# Shaping a minibinder against a YppE family protein

The starting design was a helical minibinder of 92 residues, set against a largely helical face of a YppE family protein from Peribacillus tepidiphilus. Every structure and binding outcome here is a prediction, with no experimental measurement behind it.

Target: MDYENVRSATNDLIRLNNRCNEIFEETRRNDKEPDFYQQVKPFADEVQGTSEKWLELMGNWIKKENPRYIHLIQCIQTVENLNMIAVQAFYPKTSYNRFKSHYQSVDFQLKNILKHVSDCVHGN

Starting design: SALRIFRRFFREIREAGNYKEAHALLYVLVRLILRLRPRDERQSRILREAKEAFSRFMERHPNASFDSEEAKEELRRLLDDIERMIVEFLSR

On binder helix 1, I5, R8 and F9 covered a target stretch running from I73 to M84, while binder E12 reached target Q88 and R98. On helix 2, A24, L25 and V28 lay over a patch including target F36, V87 and Y91. Binder Y27 hydrogen-bonded to target D45, and binder K20, R31 and R35 formed salt bridges with target E33, D45 and E52, respectively. All edits were made in the binder, each variant being built on and compared with the best design so far, the current lead.

## 1. F6→Y + Y27→W

F6→Y + Y27→W was predicted to weaken binding, and was dropped. Tryptophan still rested against target F36 and K41 but lost tyrosine's hydrogen bond to D45. Binder position 6 gave up a faint contact with target E80. The missing hydrogen bond is a plausible cause, though neither edit was tested alone.

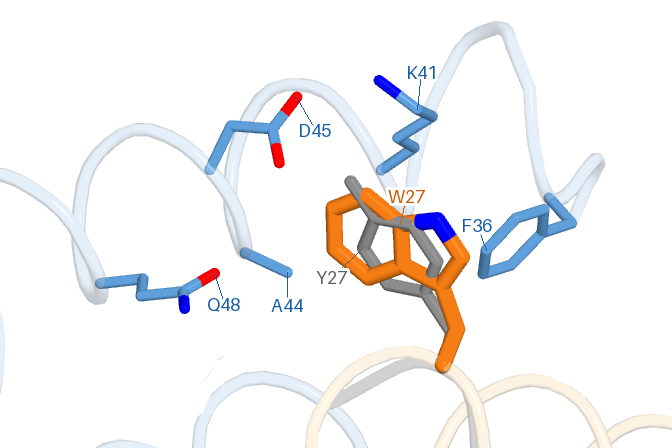
Y27→W near target F36, K41 and D45, with the old side chain gray, the new one orange and target residues blue. The close-ups each come from a single predicted structure, whose polar contacts are dashed; the discussion ignores those that don't recur across predictions.

## 2. H23→R

Following H23→R, the complex showed improved predicted binding, and this variant became the current lead. Histidine had leaned on target F36, whereas arginine only grazed Y37. Binder K20 gained contact with target Y91, and binder V28 lost target V87. These contacts do not readily explain the gain.

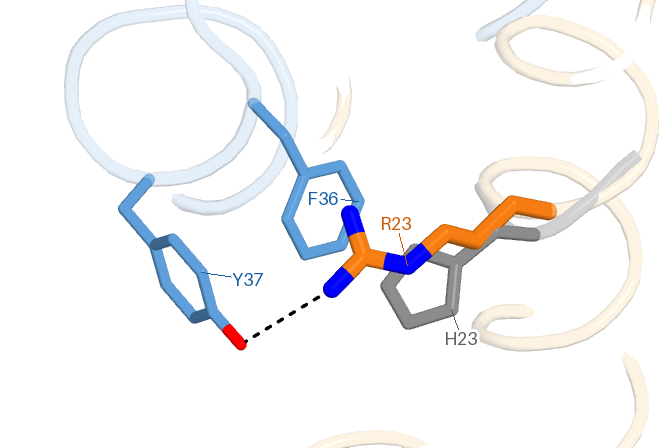
H23→R beside target F36 and Y37.

## 3. E12→Q + A24→R

The E12→Q + A24→R variant was expected to bind far more weakly than the current lead, and could not be placed reliably on the target. Binder A24 had nestled against target F36, V87 and Y91, where a long, charged arginine probably fits poorly. Glutamine also removed the charge that paired binder E12 with target R98. Both edits were discarded.

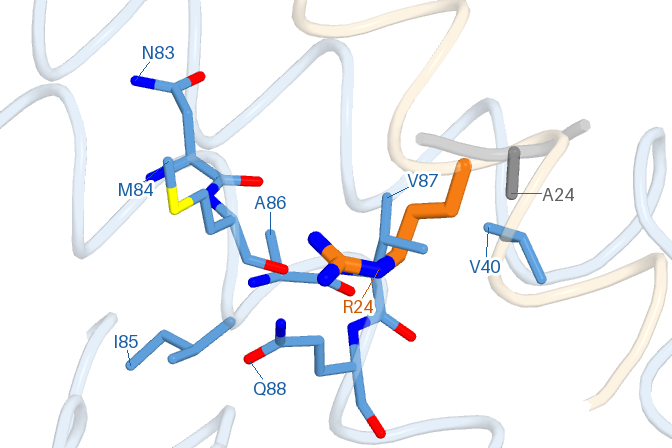
A24→R laid onto the earlier design's pose, near target M84, V87 and Q88.

## 4. R31→I

The computed verdict on R31→I was detrimental, so arginine stayed. It had made a salt bridge with target D45 and a hydrogen bond to Q48. Isoleucine can make neither, and settled against target F36, K41 and A44 as the binder shifted. Binder E12 lost its hold on target M84 and Q88, suggesting that R31 helped position the wider interface.

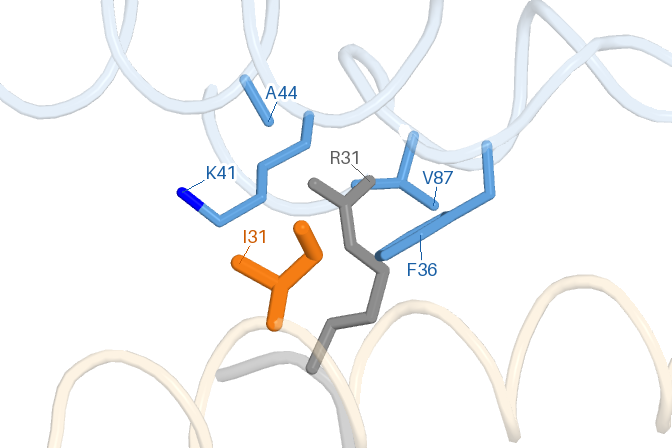
R31→I near target F36, K41 and A44, with the old binder laid onto the new pose.

## 5. A16→V + Y27→F

According to the prediction, A16→V + Y27→F bound worse than the current lead, and it was set aside. Binder loop position 16 merely traded a glancing contact with target R98 for one with Q88. Phenylalanine kept its ring against target F36 and K41 but lacked the hydroxyl that bonded to D45. This echoed the tryptophan variant, again with a second edit clouding the cause.

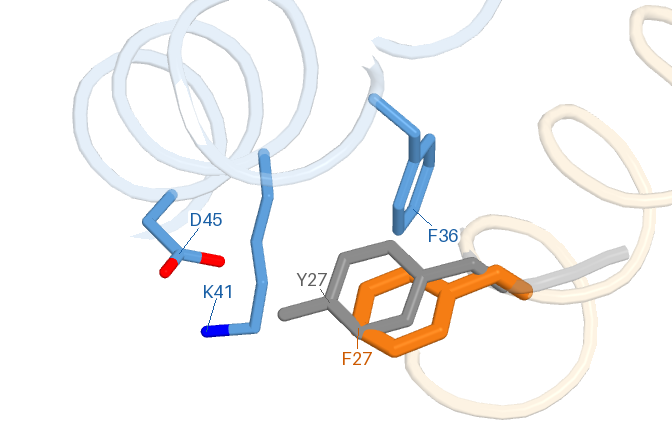
Y27→F beside target F36, K41 and D45.

## 6. R31→V

R31→V was predicted to weaken binding greatly, and was rejected. Valine exchanged arginine's polar links to target D45 and Q48 for contacts with F36, A44 and V87. The binder moved again, and its E12 again lost target M84 and Q88. Hydrophobic contact apparently could not replace a long, positively charged side chain here.

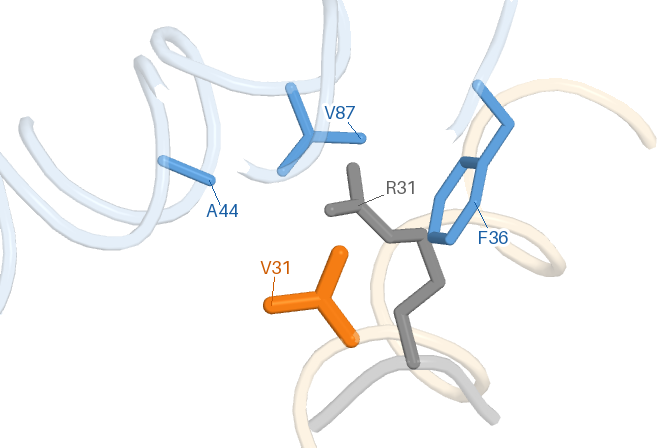
R31→V near target F36, A44 and V87, with the old binder laid onto the new pose.

## 7. E21→Q + R35→S

Following E21→Q + R35→S, modelled binding improved, and both edits entered the current lead. Glutamine kept glutamate's contacts with target Y91 and T94, lost the salt bridge to R98 and added a hydrogen bond to Q88. Its amide can donate hydrogen bonds as well as accept them. Target R98 now paired with binder E15, and binder N18 bonded to target E33. Serine only brushed target Q48 and E52, so the former salt bridge to E52 seemed dispensable.

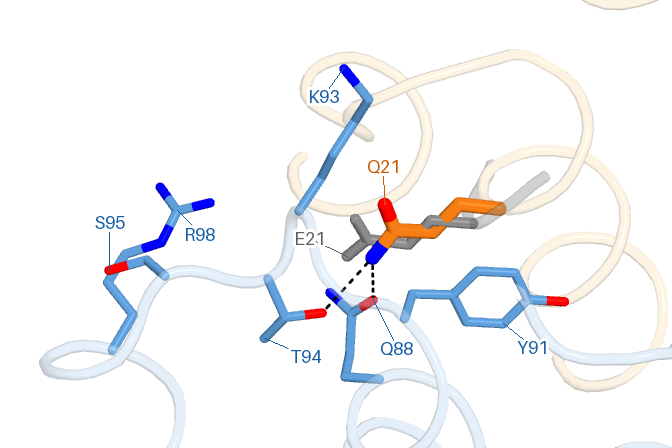
E21→Q among target Q88, Y91, T94 and R98.

## 8. E12→A

The E12→A variant was expected to bind on par with the current lead, which stood. Alanine still touched target M84 but gave up the hydrogen bond to Q88 and the salt bridge to R98. Those links apparently added little net benefit, which casts suspicion on A24→R in variant 3 without proving it responsible.

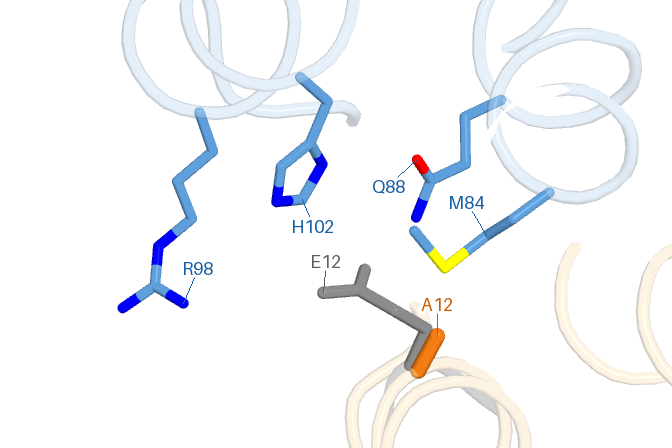
E12→A beside target M84, Q88 and R98.

## 9. G17→Y + L32→F

G17→Y + L32→F was computed to be strongly detrimental, and was discarded. Tyrosine lay against target Y91 and K93, where glycine had only skimmed K93. Phenylalanine met target Q48 and V79 in place of leucine's partner, N83. Meanwhile binder Q21 and L25 lost contacts with target Q88, and binder V28 with target N83. Added bulk at either site may have disturbed the neighbouring fit.

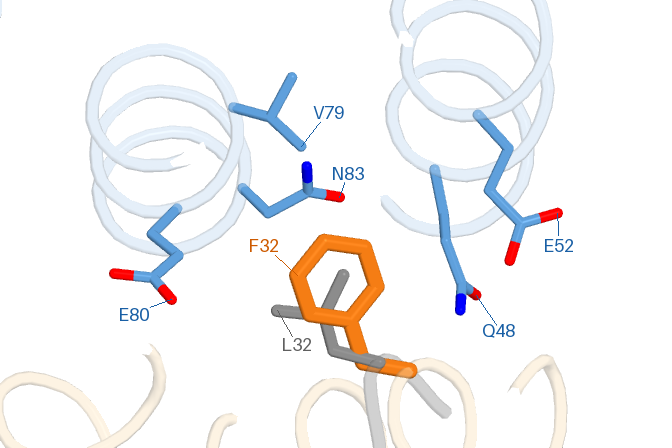
L32→F among target Q48, V79 and N83.

## 10. R23→M

According to the prediction, R23→M bound worse than the current lead, so arginine remained. Its light touch on target Y37 gave way to no lasting contact, and binder K20 lost its salt bridge to target E33. Since arginine outperformed both histidine and methionine, positive charge may help here, though the direct contacts offer little evidence.

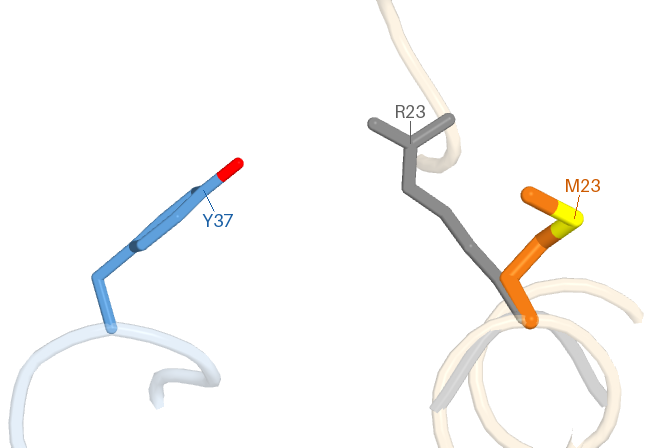
R23→M near target Y37.

## 11. K20→G

K20→G was predicted to leave binding about unchanged, and was not adopted. The salt bridge to target E33 disappeared, while the glycine backbone hydrogen-bonded to target Y91. One interaction may have offset the other, or neither mattered much.

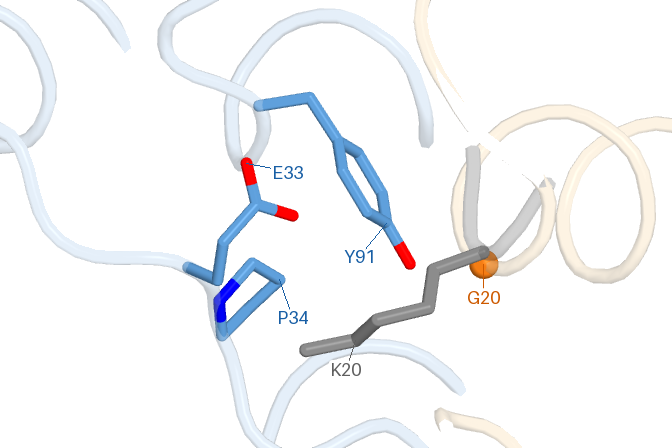
K20→G near target E33, P34 and Y91.

## 12. Q21→E

Following Q21→E, the complex showed impaired predicted binding, and glutamine was retained. Glutamate stayed against target Y91 but made no hydrogen bond to Q88 or T94. The links from binder E15 and N18 to target R98 and E33 also vanished. This reversal isolated part of variant 7: with binder S35 present, the neutral amide was favored over the acid.

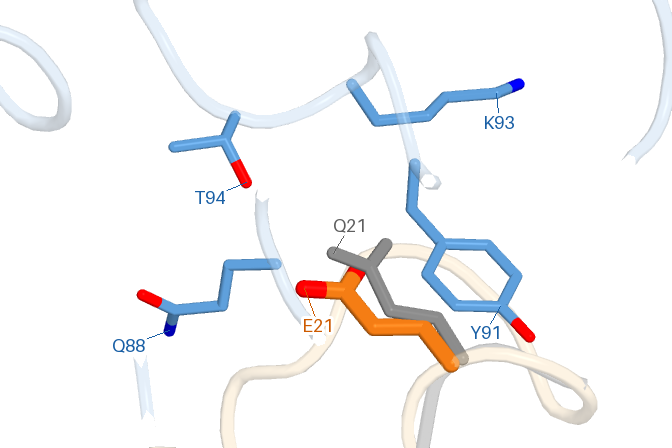
Q21→E beside target Q88, Y91 and T94.

## 13. A2→I + F54→H

The A2→I + F54→H variant was expected to bind more strongly than the current lead, and replaced it. Isoleucine reached target I76, where alanine had made no lasting contact, and binder I5 gained contact with target I73. Position 54, on binder helix 3, had no stable target partner before or after. Better coverage of this hydrophobic patch is the likelier explanation, but the edits were not separated.

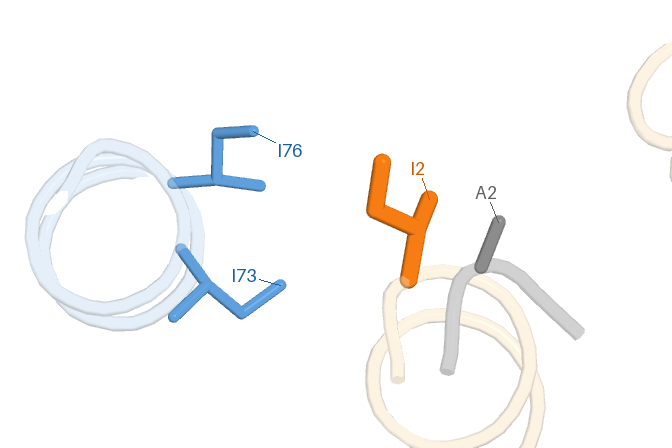
A2→I beside target I73 and I76.

## 14. F9→M + R31→K

The computed verdict on F9→M + R31→K was inconsequential, and the current lead stood. Methionine kept phenylalanine's contact with target M84 and added E80. Lysine preserved the salt bridge to target D45 and still touched Q48, without hydrogen-bonding to it. Set beside isoleucine and valine, this suggests that charge and reach mattered most at binder position 31.

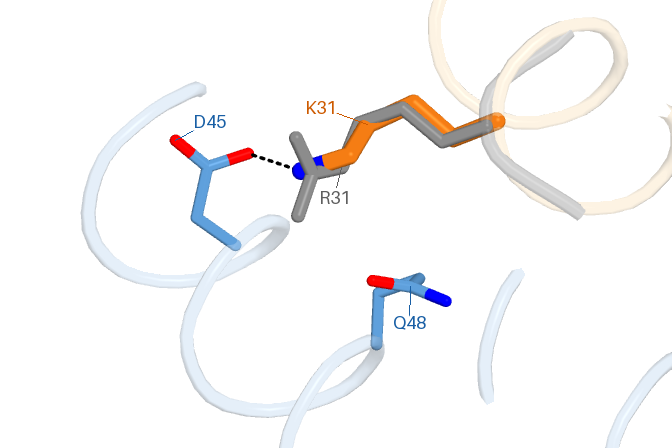
R31→K beside target D45 and Q48.

## 15. Q21→M + S35→A

According to the prediction, Q21→M + S35→A bound much like the current lead, and it was not kept. Methionine held target Y91 without glutamine's hydrogen bonds to Q88 and T94, while alanine settled against target E52. Avoiding negative charge at binder position 21 may matter more than those bonds, although new contacts from binder P62 and A64 to target Y37 and F36 could have compensated.

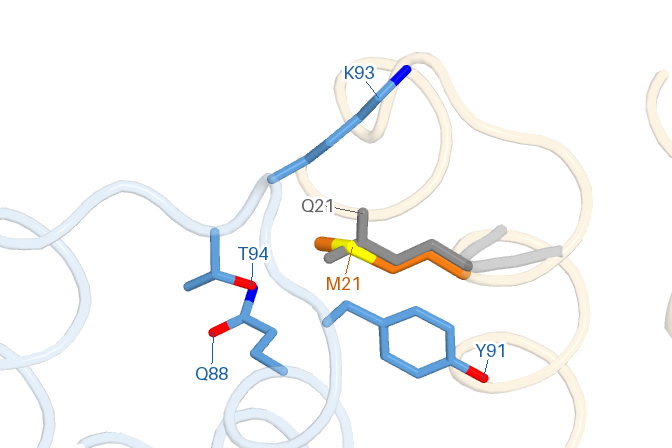
Q21→M near target Q88, Y91 and T94.

## 16. P62→R

P62→R was predicted to weaken binding, and was dropped. Neither residue made a persistent target contact in this comparison, so the interface offers no explanation. Proline restricts the backbone and may have helped shape this binder loop.

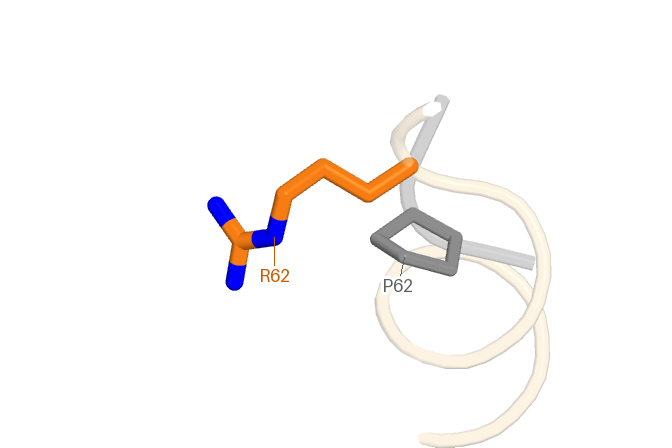
P62→R, with no target residue close enough to be drawn.

## 17. R8→S + Y27→K

Following R8→S + Y27→K, modelled binding was severely impaired, with no dependable placement of the binder, and the pair was rejected. Binder R8 had only grazed target Q77 and N81, whereas binder Y27 had engaged target F36, K41 and D45. Losing the ring and hydroxyl, and putting a positive charge near target K41, seems the more probable cause.

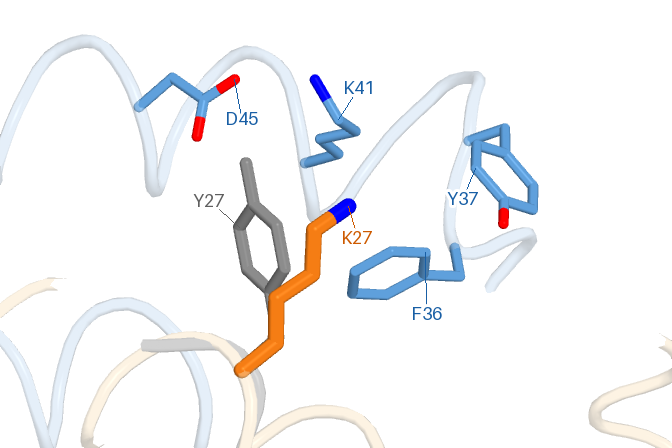
Y27→K laid onto the earlier design's pose, near target F36, K41 and D45.

## 18. R8→N + S35→T

The R8→N + S35→T variant was expected to roughly match the current lead in binding, and was not adopted. Asparagine swapped faint contacts with target Q77 and N81 for one with E80, and threonine sat against target E52. Binder R8 thus looked replaceable, adding to the suspicion of Y27→K in variant 17.

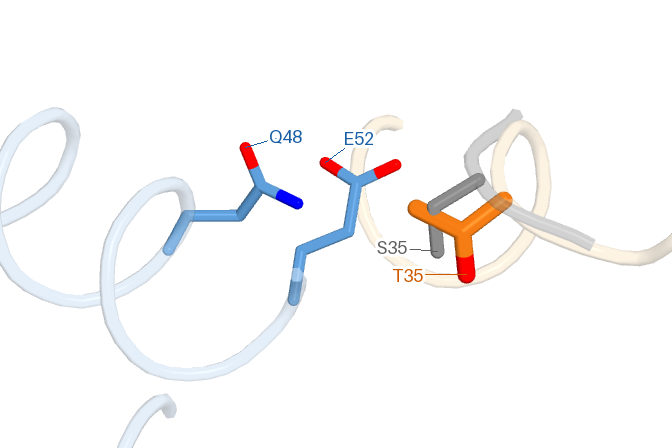
S35→T beside target Q48 and E52.

## 19. K20→G

K20→G, now tried on the lead carrying I2 and H54, was again computed to be inconsequential, and lysine stayed. Here lysine only skimmed target E33 and Y91, and glycine still brushed Y91, so there was apparently little to lose.

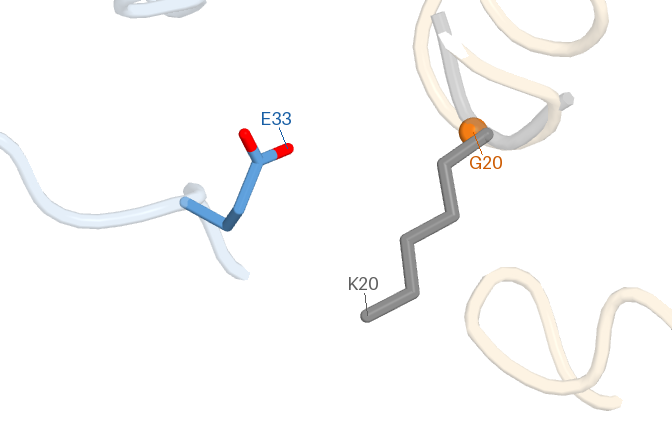
K20→G near target E33.

## What this target wants from a binder

The best design was variant 13, carrying A2→I + E21→Q + H23→R + R35→S + F54→H. It was predicted to bind far better than the start, with a confidently modelled interface.

Final design: SILRIFRRFFREIREAGNYKQARALLYVLVRLILSLRPRDERQSRILREAKEAHSRFMERHPNASFDSEEAKEELRRLLDDIERMIVEFLSR

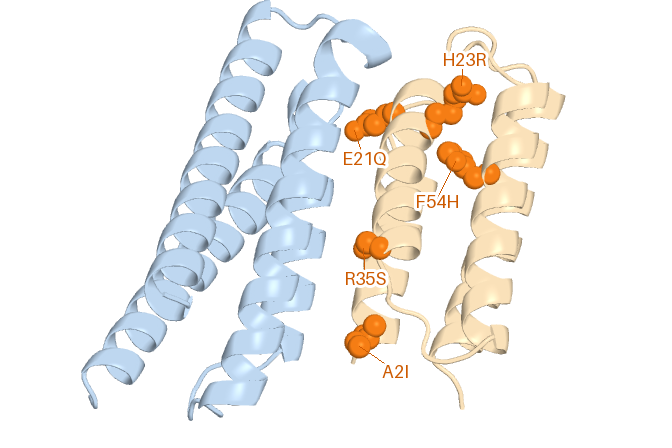
The whole final complex, with the target pale blue, the binder pale orange and side chains that differ from the start as orange spheres.

The predictions favored an interface centred on binder helix 2. Position 31 called for a long, positive side chain reaching target D45, while short branched ones shifted the binder. Tyrosine suited position 27, laying its ring against target F36 and K41 and its hydroxyl toward D45, though every replacement came with another edit. At binder position 21, neutral glutamine beat glutamate beside target Q88, Y91 and T94, and at 23 arginine did best, for unclear reasons. On helix 1, hydrophobic residues at 2, 5 and 9 appeared to suit target I76, I73 and M84.

The predictions tolerated losing the salt bridges at binder positions 12, 20 and 35. They disfavored replacing binder P62 with arginine and, on the evidence of paired edits only, adding bulk at 17, 24 or 32.